# Mutational analysis of a minibinder against Methanospirillum TATA-box-binding protein

The starting design is a 67-residue, three-helix minibinder that lies across the β-sheet of TATA-box-binding protein from Methanospirillum.

Target sequence: MIITNIVASGDLHQSVDLDTLRSLGSIYIYNTEKYHGGYILLSSCKATVYRSGKYIFTGLKNPDILIETWKEFISLLTSYVNTSLAESPIIRNIVILENYGEKINLTHMCNSASMENVEYEPEQFPGLIYRMKHGTALIFSSGKIVIAGVKSIDEAKDSYANLKSILDTM

Starting design: GLSLPERFRARLERIKNAPKKTEDKAVEIFSIISTIEAIIKVVDDEEKKKLKPVLKEAEDLFKKFRV

Helix 2 supplies most of the interface, setting binder V27, F30, A38, I39 and V42 against largely nonpolar strand residues. From helix 1, binder R7 forms a salt bridge with target E119, while helix 3 and the C-terminal tail reach target loops. All structures here are computed rather than measured, as is each verdict on whether a mutation strengthens, weakens or preserves binding. Mutations always refer to the binder, and each design is built on and compared with the best so far, the incumbent.

## 1. R7→K + V67→N

With R7→K + V67→N introduced, predicted affinity for the target falls. In the incumbent, R7 pairs with target E119 and the terminal V67 rests against target H36. The mutant cannot be placed reliably on the target, so its contacts are unknown, and neither mutation can be singled out.

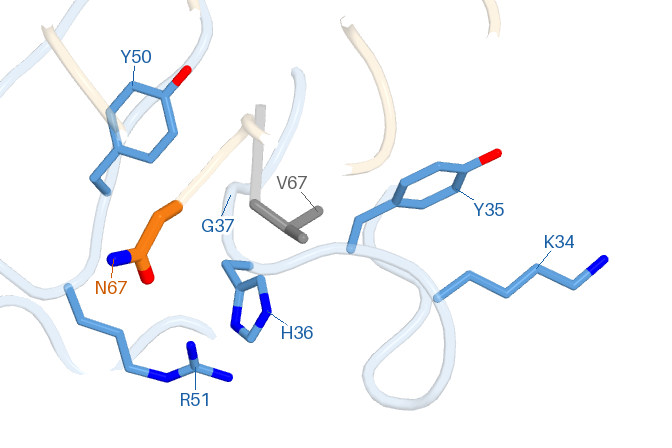
V67→N near target Y35, H36 and Y50, with the old side chain gray, the new one orange and target residues blue. In every panel, a dashed line is a polar contact in that particular model; the text follows the consensus of the predictions, so the two can differ.

## 2. F30→W + V43→Y

Put simply, F30→W + V43→Y is predicted to make the binder hold less tightly. F30, on helix 2, originally meets target V7 and T58, and V43, in the following loop, meets target F140. Both replacements are bulkier and may crowd the sheet, but no dependable model of the complex is available to confirm this.

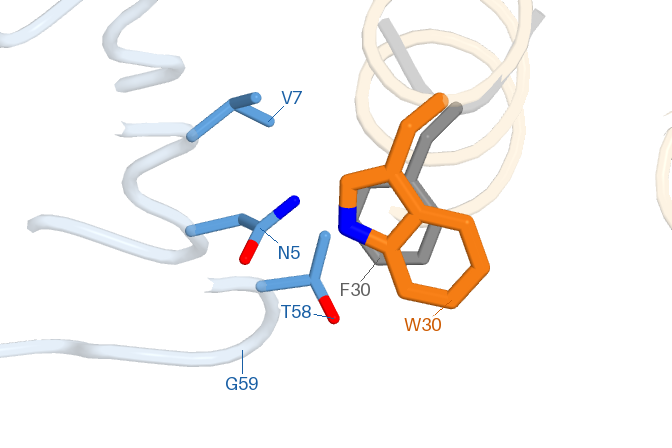
F30→W beside target N5, V7 and T58.

## 3. R7→I

For R7→I, computed affinity declines from that of the incumbent. The mutant's binding geometry is uncertain, but isoleucine cannot form a salt bridge with target E119, which suggests that this charge pair helps hold helix 1 in place.

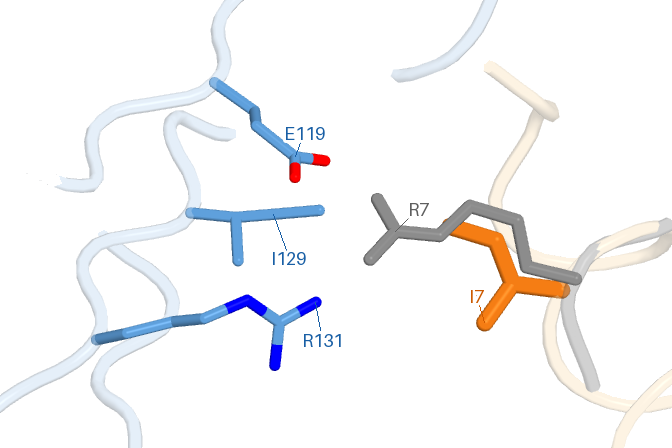
R7→I laid onto the earlier design's pose, with target E119, I129 and R131.

## 4. G1→A + S3→Y

As a variant of the incumbent, G1→A + S3→Y is predicted to be about equally effective. Position 1 stays at the fringe, near target E121. Also in the N-terminal loop, Y3 only grazes target Q124, where S3 has a backbone hydrogen bond, so that bond appears dispensable. The starting design remains the incumbent.

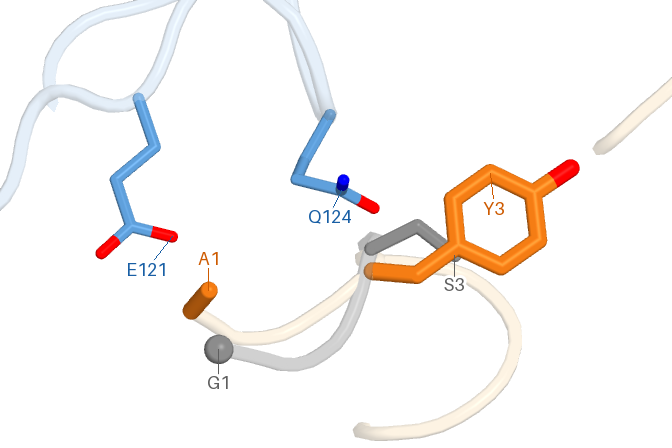
G1→A and S3→Y near target E121 and Q124.

## 5. F30→L + E47→Q

After F30→L + E47→Q, the modelled interface is far more stable. L30 keeps the contact with target V7 and exchanges target T58 for I56, while Q47, on helix 3, lies against target P126 as E47 does. Elsewhere, binder E23 gains a salt bridge with target K54 and loses its hydrogen bond to target S52, and binder V42 reaches target L97.

Leucine may fit the β-branched residues of the sheet better than a rigid ring, and a neutral amide may be easier to bury against proline than a carboxylate. Their contributions cannot be separated, and both mutations are carried forward.

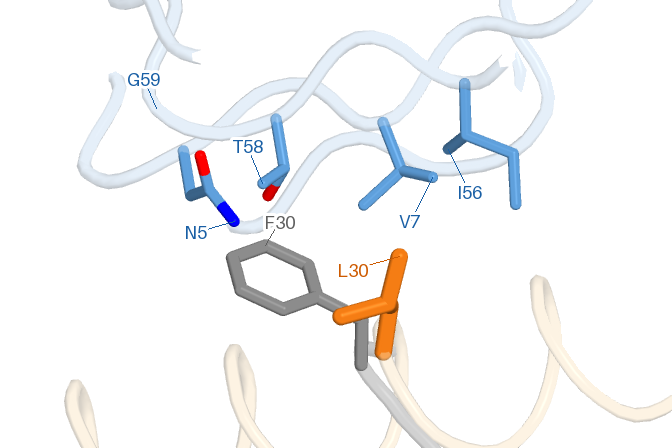
F30→L among target V7, I56 and T58.

## 6. L4→Q + L30→I

The binder carrying L4→Q + L30→I is expected to perform like the incumbent. Q4 preserves the contact between helix 1 and target F125, and I30 stays on target V7 while shifting from target I56 to T58. Either aliphatic residue seems acceptable at position 30. Neither mutation is kept.

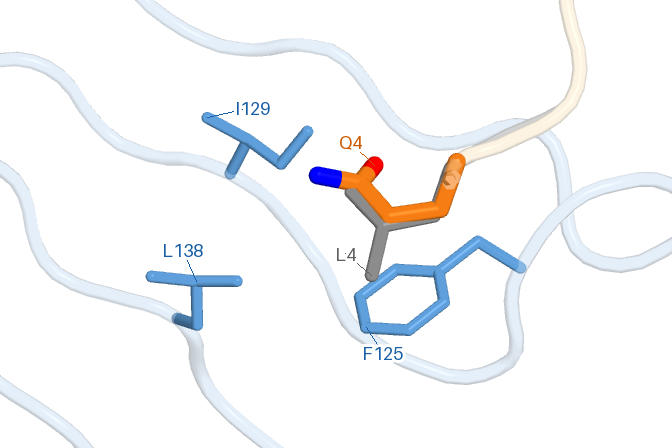
L4→Q with target F125, I129 and L138.

## 7. R7→K

With R7→K introduced alone, predicted affinity holds steady. Lysine reproduces both the salt bridge with target E119 and the contact with target I129, and the incumbent keeps its arginine. This casts suspicion on V67→N in design 1, although the weaker background there may have been less tolerant of lysine.

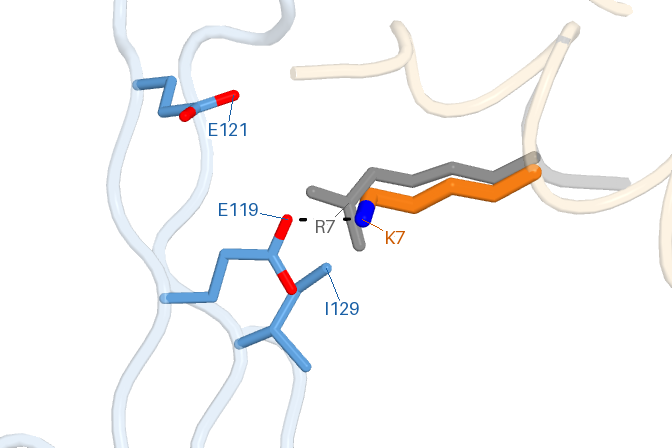
R7→K with target E119, E121 and I129.

## 8. K41→R + K64→Y

In short, K41→R + K64→Y leaves the predicted grip on the target much as before. Position 41, on helix 2, only brushes the sheet near target T4 with either side chain. In the tail, Y64 gains a backbone hydrogen bond to target H36, with no evident net benefit. The pair is not retained.

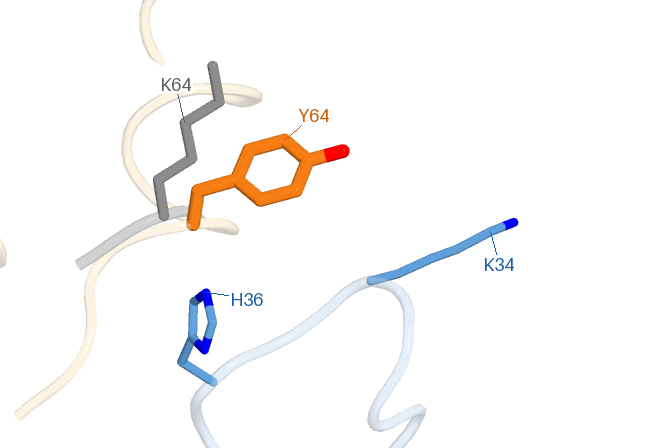
K64→Y beside target K34 and H36.

## 9. F62→H

Computed affinity for F62→H shows no real departure from the incumbent. F62, on helix 3, sits loosely by target T48, Y50 and I56, whereas histidine hydrogen-bonds to target Y50. The cost of removing water from a polar ring may offset the new bond. F62 stays.

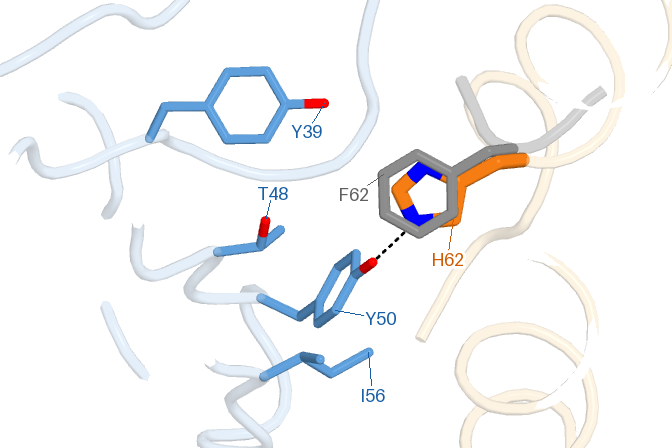
F62→H among target Y39, T48, Y50 and I56.

## 10. A38→E + K63→L

The A38→E + K63→L variant is predicted to be a weaker binder. A38, on helix 2, faces target V146, and glutamate adds contact with target V95 and a hydrogen bond to target T4. On helix 3, L63 meets target Y35 as lysine does. However, binder V27 loses target I56 and binder V42 loses target L97. A larger, charged side chain among valines plausibly unsettles helix 2, though A38→E is not tested alone.

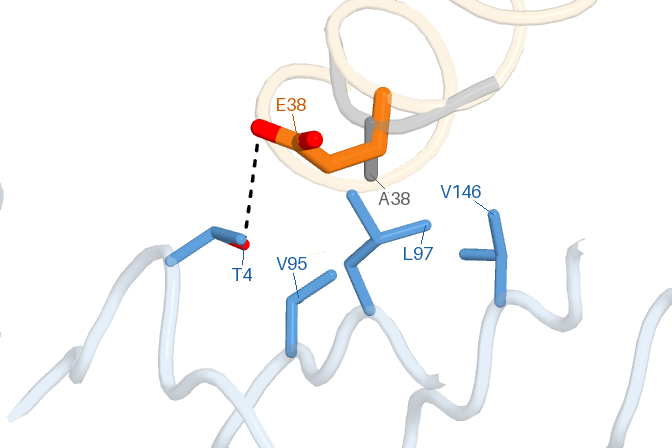
A38→E among target T4, V95, L97 and V146.

## 11. G1→P

After G1→P, the modelled interface is about as stable as before. Either residue merely skims target E121 and Q124, consistent with an N-terminus that contributes little. The incumbent is unchanged.

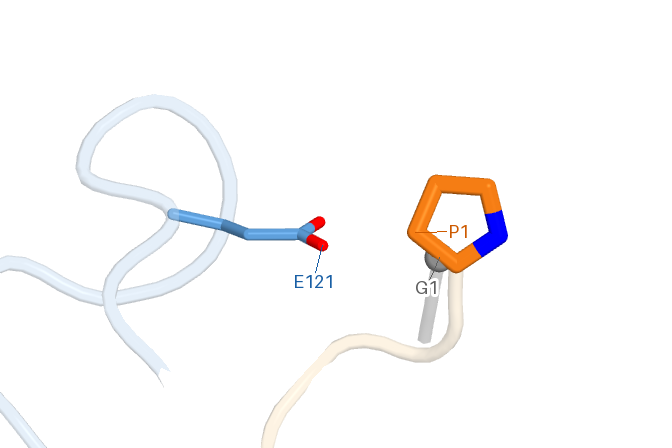
G1→P near target E121.

## 12. T35→W

With T35→W, the binder is predicted to match the incumbent. The indole extends from helix 2 beyond target A148 to target T136 and L138, but binder A38 loses touch with target V146. The gain and loss may cancel, and T35 is retained.

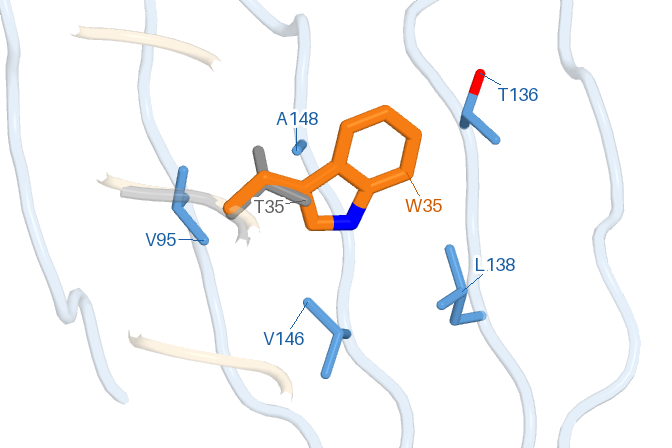
T35→W with target T136, L138, V146 and A148.

## 13. R7→E

Once R7→E is introduced, predicted affinity falls sharply. The salt bridge is replaced by a carboxylate close to the like charge of target E119, and contact with target I129 disappears. Since lysine is tolerated and isoleucine is unfavorable, positive charge appears to be what this position needs.

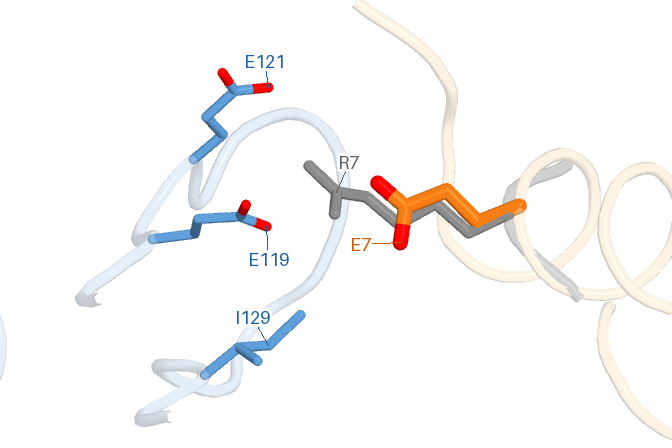
R7→E with target E119, E121 and I129.

## 14. R7→F + E23→D

Put simply, R7→F + E23→D is expected to loosen binding. F7 finds no lasting partner, giving up target E119 and I129, while D23, on helix 2, maintains the salt bridge with target K54. Loss of the cation at position 7 is the likelier cause, in line with designs 3 and 13.

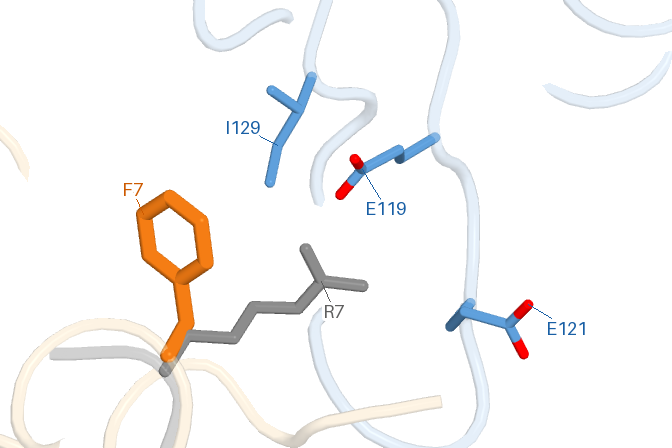
R7→F with target E119, E121 and I129.

## 15. E23→P

For E23→P, computed affinity improves on the incumbent. Proline still lies against target K54 but forfeits the salt bridge. Further along helix 2, binder V27 gains target V7 and binder L30 gains target T58, and binder S3 returns to target Q124. Proline is often well accommodated near the start of a helix, and here it may seat helix 2 more closely on the sheet. The mutation is carried forward.

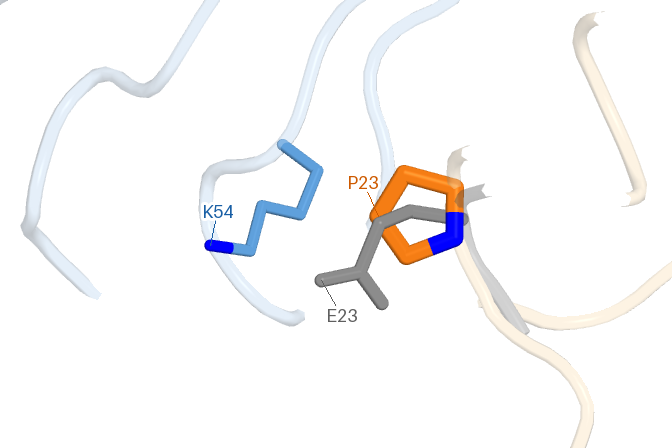
E23→P beside target K54.

## 16. S31→I + F65→P

As a variant of the incumbent, S31→I + F65→P is predicted to be a stronger binder. On helix 2, I31 gives up serine's hydrogen bond to target N93 but stays against that residue and reaches target V7. In the tail, P65 rests on target H36, which F65 scarcely reaches. Binder T22 gains target H36 and Y50, and binder P23 also meets target Y50, while some contacts lapse, including that of binder S34 with target V95. Added nonpolar contact and a stiffer tail could each help, and the two mutations are kept together.

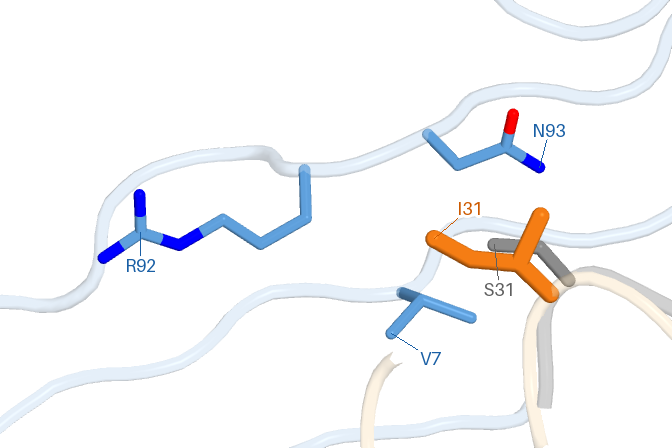
S31→I with target V7, R92 and N93.

## The final design and what the target favors

Design 16 is the best overall. It carries E23→P + F30→L + S31→I + E47→Q + F65→P, has a confidently modelled interface, and is predicted to bind far better than the starting design.

Final design: GLSLPERFRARLERIKNAPKKTPDKAVEILIIISTIEAIIKVVDDEQKKKLKPVLKEAEDLFKKPRV

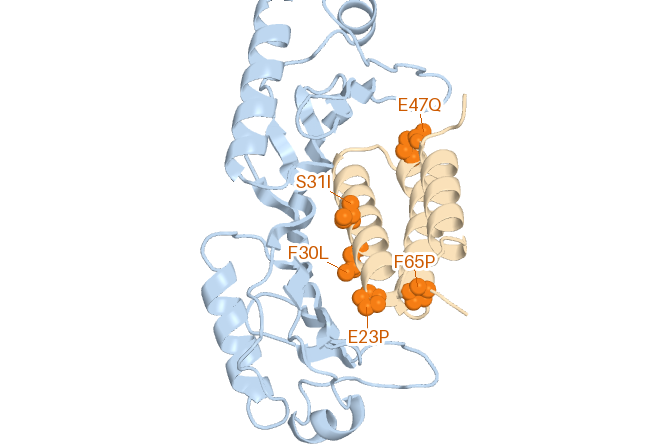
The final complex, with the target pale blue, the binder pale orange and side chains that differ from the start as orange spheres.

The predictions favor a helix that presents small or medium aliphatic side chains to the target's sheet. Binder V27, L30 and I31 cover the patch around target V7 and I56, while binder A38, I39, V42 and V43 cover target F125, L138, F140 and V146. Between these patches, binder S34 hydrogen-bonds to target N5. At the edge, the clearest preference is for arginine or lysine at binder position 7, opposite target E119. Proline is favored at binder position 23, whereas L30 with Q47, and I31 with P65, are supported only as pairs.

The predictions disfavor a nonpolar residue at binder position 7, and an acidic one most strongly. Paired mutations also argue, less directly, against glutamate at position 38 and large aromatics at positions 30 and 43. Changes at the N-terminus and extra hydrogen bonds at the periphery bring no clear predicted gain.